The target is large ribosomal subunit protein uL14 from Chlamydia trachomatis serovar D.

Target sequence: MIQQESQLKVADNTGAKKVKCFKVLGGSRRRYATVGDVIVCSVRDVEPDSSVKKGDVVKAVIVRTRNDIHRKDGSTLRFDTNSCVIIDDKGNPKGTRIFGPIAREIRDRGFVKISSLAPEVI

Starting nanobody, numbered sequentially: EVQLVESGGGLVQPGGSLTLSCAASGFPFSLLVMAWYRQAPGKKRELVAFIGKRGNTFYMDSVKGRFTISRDNAKNSVYLQMNSLRAEDTAVYYCAADSSDEDKLSWGQGTLVTVSS

Folding the sequences together gives this model.
Amino acid sequence: MIQQESQLKVADNTGAKKVKCFKVLGGSRRRYATVGDVIVCSVRDVEPDSSVKKGDVVKAVIVRTRNDIHRKDGSTLRFDTNSCVIIDDKGNPKGTRIFGPIAREIRDRGFVKISSLAPEVI
Amino acid sequence: EVQLVESGGGLVQPGGSLTLSCAASGFPFSLLVMAWYRQAPGKKRELVAFIGKRGNTFYMDSVKGRFTISRDNAKNSVYLQMNSLRAEDTAVYYCAADSSDEDKLSWGQGTLVTVSS
């Protein structure tokens, strides 16, 4: 389960590669996060020449999780990675591209711009 | 390995101000991401404020505009300036550090802040 101290891959073209979760947002009792939840993170790893640097503090939305996503039709979705997209204070993606598929629950949570940038919404 | 010692807690009236300090040792301070957390009686520990290696900051909405996190790499220290204190700010405040070389955060022992008339 994604929580404080969890590491996630970054699925956008911001230059960040991995982040570490410091807080799951969404209320004082939140410990665990899933797709569509927002987290506050430190940047752990970056591409060469990235404008985002190791040790930067960022907000991100979870777009893929290794944990089960249970759907109303009884099906279950699960990804092979925990991945996130870096966002600004308004919830808009900081990057211009999103890599790989994202869960459609992202759109249900109101992240329309992120959904439009993803190559596949599943 | 990383050792963190908080100080500056105490009793303060609503509307008052207080500065917390956290001294770090056992790891190069300039390589640490630093944070303040707090734990109110009967509640889980929660993030208050966050400062990256390059000084960028994040604040929880409940403290934004009232609290300021800062760092002084020459003194191996992080600070939390708390203004306009409210009763709900009463908590044990913990300094935390992320060294990038370890999965877990490092924690201090905590310092008590009581906001009461």

All structures and outcomes here were computed, with a prediction of the interface, rather than an assay, deciding each comparison.

## Candidate 1: D98Y

The D98Y complex was predicted to bind less tightly than the starting design, which remained the parent. In CDR3, Asp98 had formed salt bridges with target Lys20 and Arg44 and a hydrogen bond to target Ser42. The variant could not be placed reliably, so lost charge and added bulk are only possible causes.

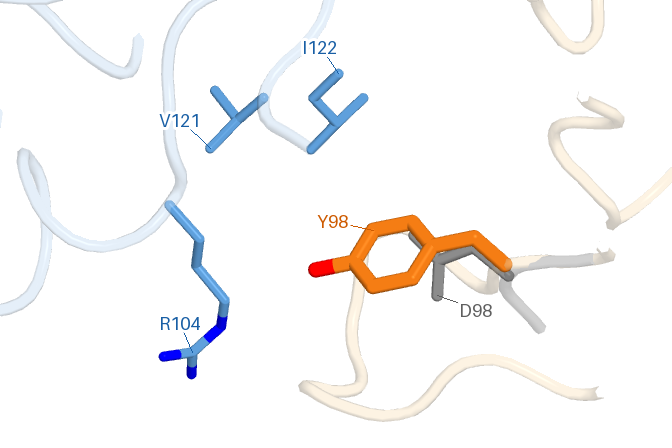
D98Y, with the old binder overlaid on the new pose: old side chain gray, new one orange, and target Arg104, Val121 and Ile122 blue. Each close-up shows one of several predicted models, with close polar atoms joined by dashes; the text follows the consensus of the predictions, so the two can differ.

## Candidate 2: K53R+S100V

For K53R+S100V, the model expected binding to rise, and this became the parent. Arg53 in CDR2 kept lysine's contacts with target Lys54 and Gly55. Val100 in CDR3 added packing against target Arg44 and Lys54, while binder Asp101 gained a salt bridge to that lysine. Valine may suit the aliphatic stems of these basic residues, though neither edit was tested alone.

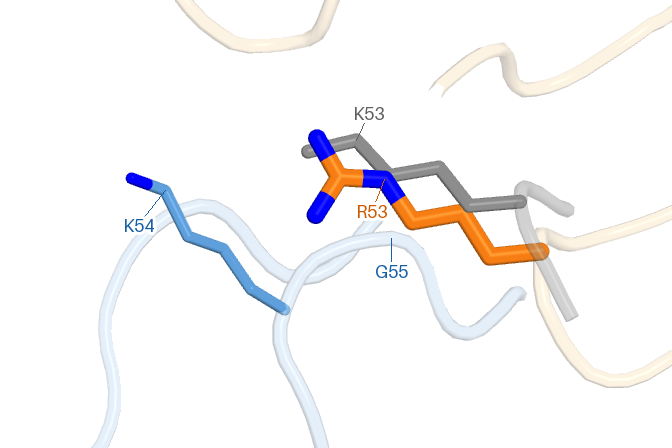
K53R beside target Lys54 and Gly55.

## Candidate 3: F50L+N56E

Consider F50L+N56E, both in CDR2. Predicted affinity rose, and both were kept. Leu50 still touched target Phe22 and Val57, and binder Val33 and Tyr37 regained contacts, suggesting that the smaller side chain let the surfaces settle together. Glu56 lost asparagine's hydrogen bond to the target Val57 backbone and sat near like-charged target Asp56, so it may have been a passenger.

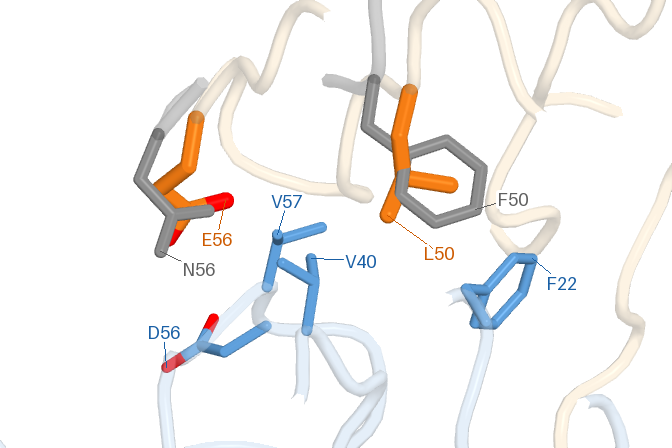
F50L+N56E with target Phe22, Val40, Asp56 and Val57.

## Candidate 4: E102Q+D103L

The E102Q+D103L variant was expected to bind slightly less tightly than the parent and was dropped. Both CDR3 positions kept their backbone hydrogen bonds. However, Leu103 merely packed against target Gln7, whereas aspartate had hydrogen-bonded to it and paired with target Arg44, which may explain the small cost.

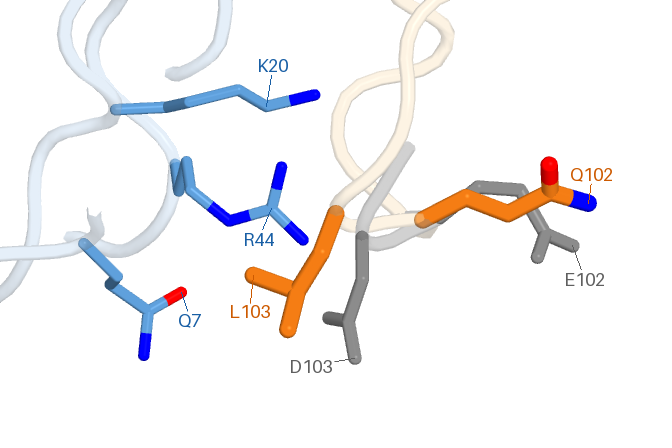
E102Q+D103L with target Gln7, Lys20 and Arg44.

## Candidate 5: D98R+V100D

With D98R+V100D introduced, modelled affinity held about steady, and the parent stayed. Arg98 traded the salt bridge with target Lys20 for one with target Glu5 and still hydrogen-bonded to target Ser42. Asp100 lost valine's packing against target Arg44. Binder Asp103 picked up the bridge to target Lys20, perhaps cushioning the charge reversal.

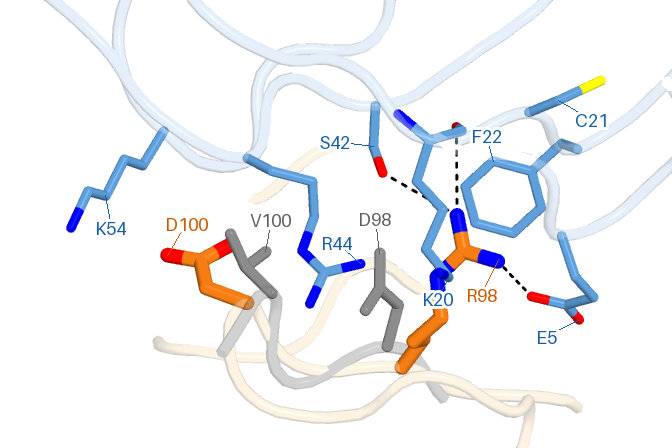
D98R+V100D with target Glu5, Lys20, Ser42, Arg44 and Lys54.

## Candidate 6: F58I+K104D

What F58I+K104D produced was essentially unaltered predicted binding, so the pair was not kept. In CDR2, Ile58 exchanged contacts with target Lys23 and Leu25 for target Val57 and Val58. In CDR3, Asp104 replaced a loosely engaged lysine and put negative charge near target Glu5. The edits could have been neutral or have cancelled out.

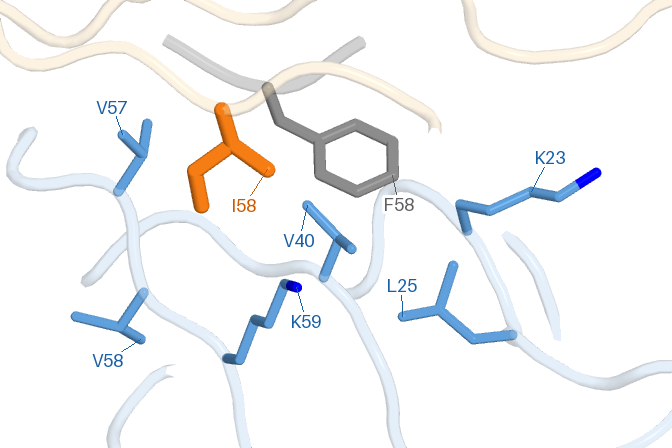
F58I among target Lys23, Leu25, Val40, Val57, Val58 and Lys59.

## Candidate 7: V100L+D103H

The V100L+D103H complex was computed to bind about as tightly as the parent, which stayed. Leu100 reproduced valine's contacts. His103 lost the salt bridge to target Arg44 but, unlike leucine earlier, kept the hydrogen bond to target Gln7, hinting that this bond matters more than the charge.

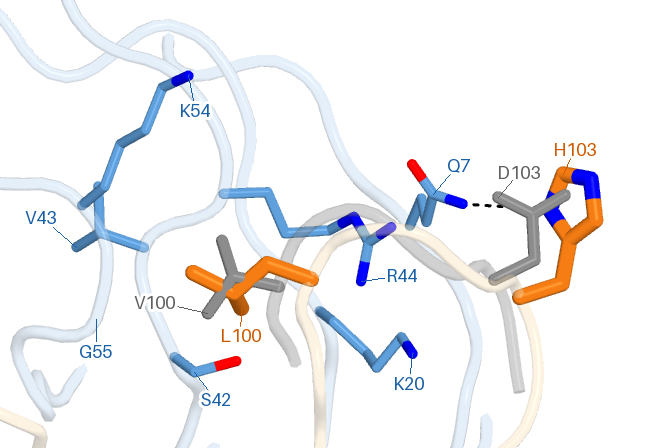
V100L+D103H with target Gln7, Lys20, Arg44 and Lys54.

## Candidate 8: R54Y+E56I

For R54Y+E56I, the model expected binding to hold, and neither edit was kept. In CDR2, Tyr54 gave up arginine's salt bridge to target Asp56 and its hydrogen bond to the target Ser51 backbone. Ile56 removed a like-charge pairing and packed against target Val57, plausibly offsetting those losses.

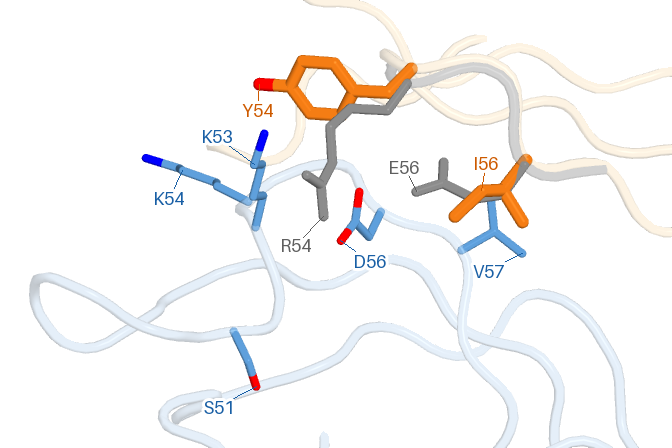
R54Y+E56I with target Ser51, Lys53, Asp56 and Val57.

## Candidate 9: A35Y

Consider A35Y, in CDR1. Predicted affinity dropped far below the parent's, so alanine stayed. Both residues touched target Phe22, but with tyrosine, binder Val33 lost contact with target Ser42, and binder Tyr37 lost its hold on target Gln4 and the Phe22 backbone. The large ring probably crowded a closely fitting spot.

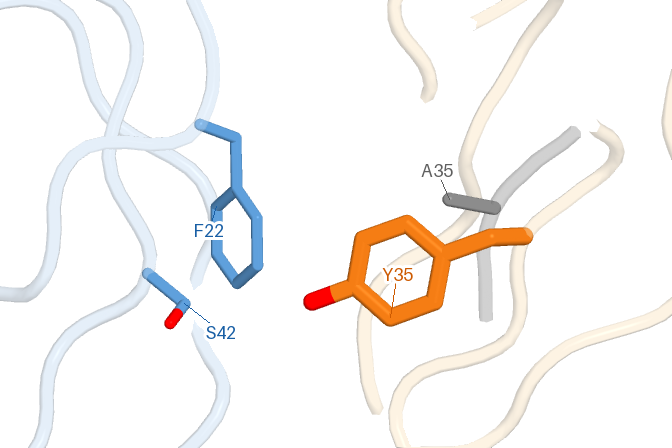
A35Y beside target Phe22 and Ser42.

## Candidate 10: T57A+F58I

The T57A+F58I variant was expected to bind more tightly and became the parent. Ile58 again lay against target Val40, Val57, Val58 and Lys59, a largely aliphatic patch, and binder Met60 reached target Leu25. Binder position 57 made no consistent contact before or after. Since F58I had brought no gain alongside K104D, the credit cannot go to isoleucine alone.

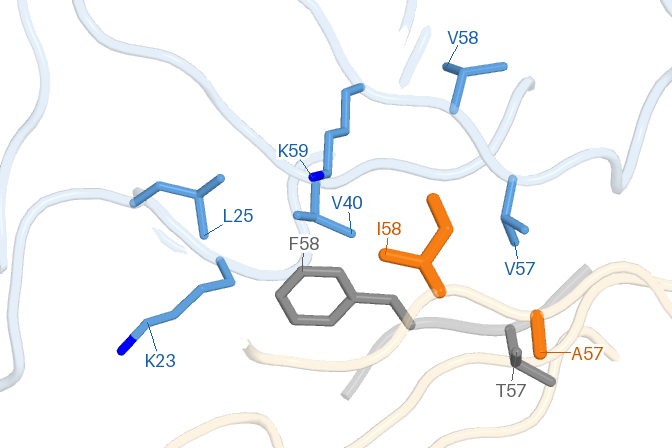
T57A+F58I with target Leu25, Val40, Val57, Val58 and Lys59.

## Candidate 11: D98R+D103E

With D98R+D103E introduced, predicted affinity fell, and the parent stayed. Arg98 again paired with target Glu5, but this time made no hydrogen bond to target Ser42. Glu103 formed a salt bridge with target Lys20 while losing the hydrogen bonds to it and to target Gln7. Charge pairing apparently could not replace that network.

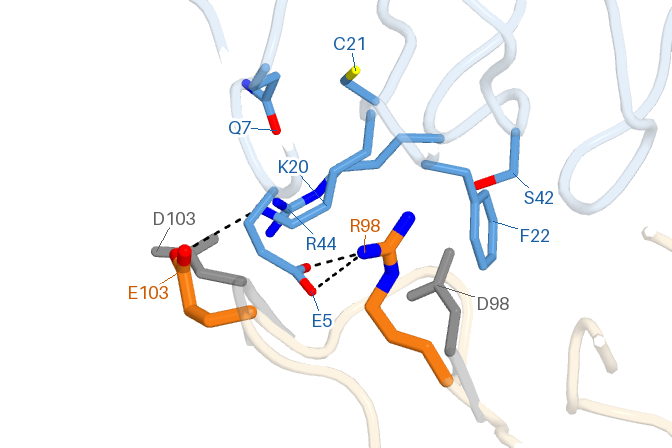
D98R+D103E with target Glu5, Gln7, Lys20 and Ser42.

## Candidate 12: L50F+R53K

What L50F+R53K produced was far weaker predicted binding, and both reversions were discarded. Phe50 added contacts with target Val40 and Cys41, yet binder Val33 and Ala35 came away from target Ser42 and Phe22, respectively, again suggesting crowding. Lys53 exchanged packing against target Lys54 for a hydrogen bond to its backbone and may share responsibility.

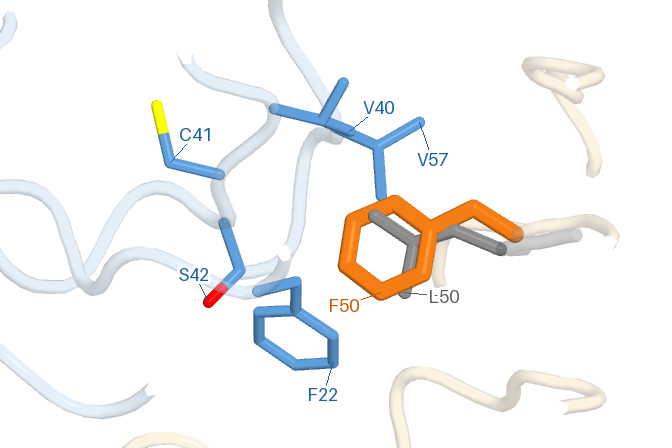
L50F among target Phe22, Val40, Cys41, Ser42 and Val57.

## Candidate 13: K104G

The K104G complex was modelled as binding about as tightly as the parent, so lysine stayed. Glycine gave up a salt bridge and only grazed target Glu5 and Lys20. That bridge appeared only in some structures containing Lys104, so it probably contributed little.

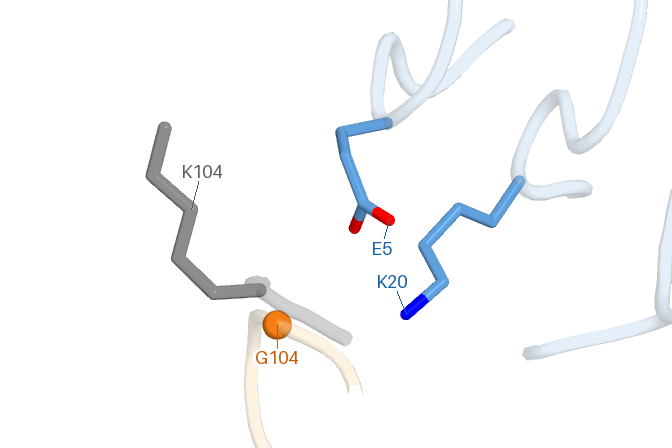
K104G near target Glu5 and Lys20.

## Candidate 14: E56N

For E56N, the model expected binding to rise slightly, and this reversion was carried forward. Glutamate had only brushed target Val57, whereas asparagine hydrogen-bonded to its backbone. An amide can donate a hydrogen bond where a carboxylate cannot, a plausible source of the small gain.

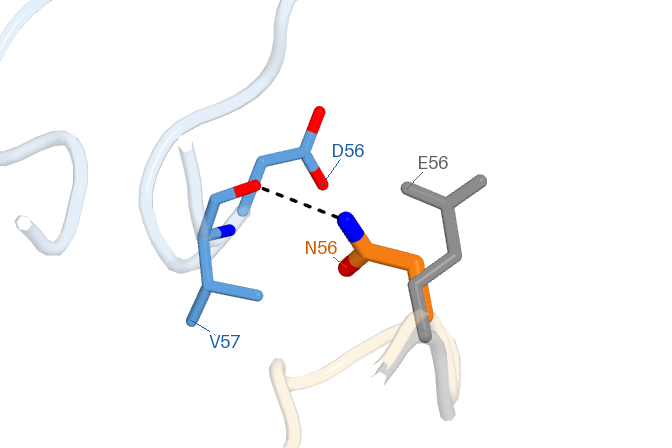
E56N beside target Asp56 and Val57.

## Candidate 15: G52S+R53K

Consider G52S+R53K, in CDR2. Computed affinity was lowered, and the parent stayed. Ser52 pressed against target Asp56 and Val57, where glycine had made little contact, and binder Asn56 lost its hydrogen bond. Lys53 also lost packing against target Lys54, so either edit could have been the cause.

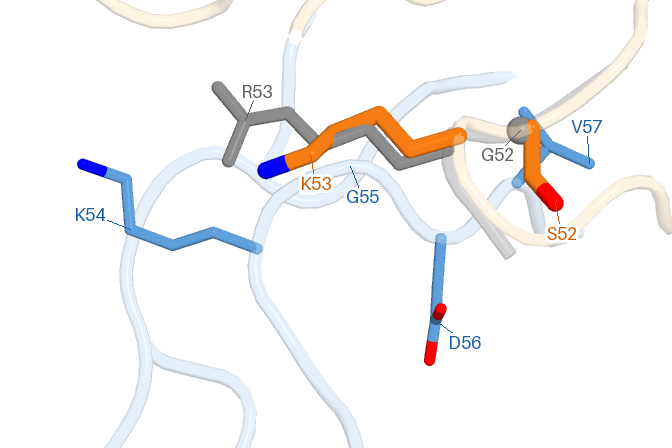
G52S+R53K with target Lys54, Gly55, Asp56 and Val57.

## Candidate 16: G52W+V100D

The G52W+V100D variant was expected to bind far less tightly than the parent and was dropped. Its placement was too uncertain for contacts to explain why. V100D had been tolerated alongside D98R, so suspicion falls on tryptophan, which may not fit where glycine lay beside target Gly55 and Val57.

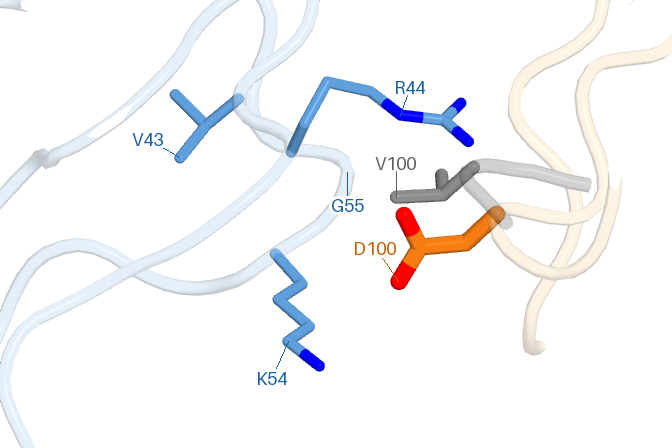
V100D with target Val43, Arg44, Lys54 and Gly55.

## Candidate 17: R53Q+D98V

With R53Q+D98V introduced, predicted affinity fell sharply, and the parent stayed. Val98 still touched target Phe22 but could offer neither the salt bridge to target Lys20 nor the hydrogen bond to target Ser42. Gln53 kept the backbone bond to target Gly55 but lost packing against target Lys54. Both edits may have contributed.

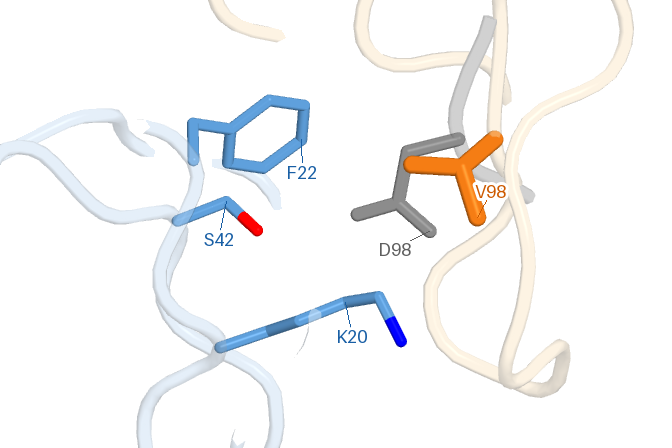
D98V beside target Lys20, Phe22 and Ser42.

## What this target wants

The best design was candidate 14, carrying F50L+K53R+T57A+F58I+S100V and predicted to bind far more tightly than the start.

Final sequence: EVQLVESGGGLVQPGGSLTLSCAASGFPFSLLVMAWYRQAPGKKRELVALIGRRGNAIYMDSVKGRFTISRDNAKNSVYLQMNSLRAEDTAVYYCAADSVDEDKLSWGQGTLVTVSS

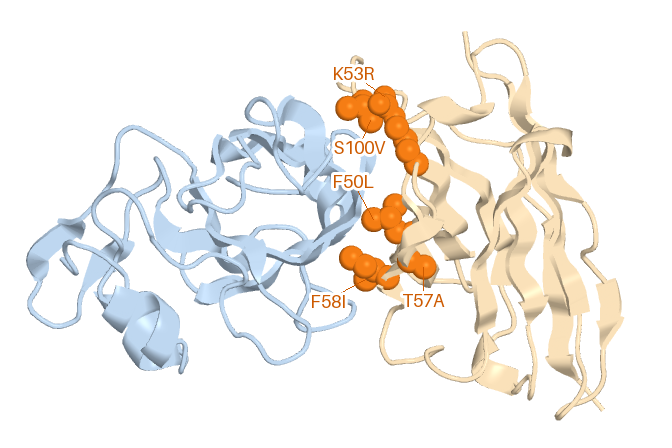
The final complex, with the target pale blue, the binder pale orange and side chains that differ from the start as orange spheres.

The predictions favor modest aliphatic side chains against the target's Phe22, Val40 and Val57 surface, supplied here by binder Ala35, Leu50 and Ile58. Around target Arg44 and Lys54, they favor binder Arg53 and valine or leucine at 100, although most of these preferences rest on paired edits.

The favored polar contacts link binder Asp98 to target Lys20 and Ser42, binder position 103 to target Gln7 and, less importantly, binder Asn56 to the target Val57 backbone. Binder position 104 appeared tolerant.

The predictions argue against bulk at binder position 35, probably against phenylalanine at 50 or anything larger than glycine at 52, and against replacing Asp98 without preserving its polar contacts.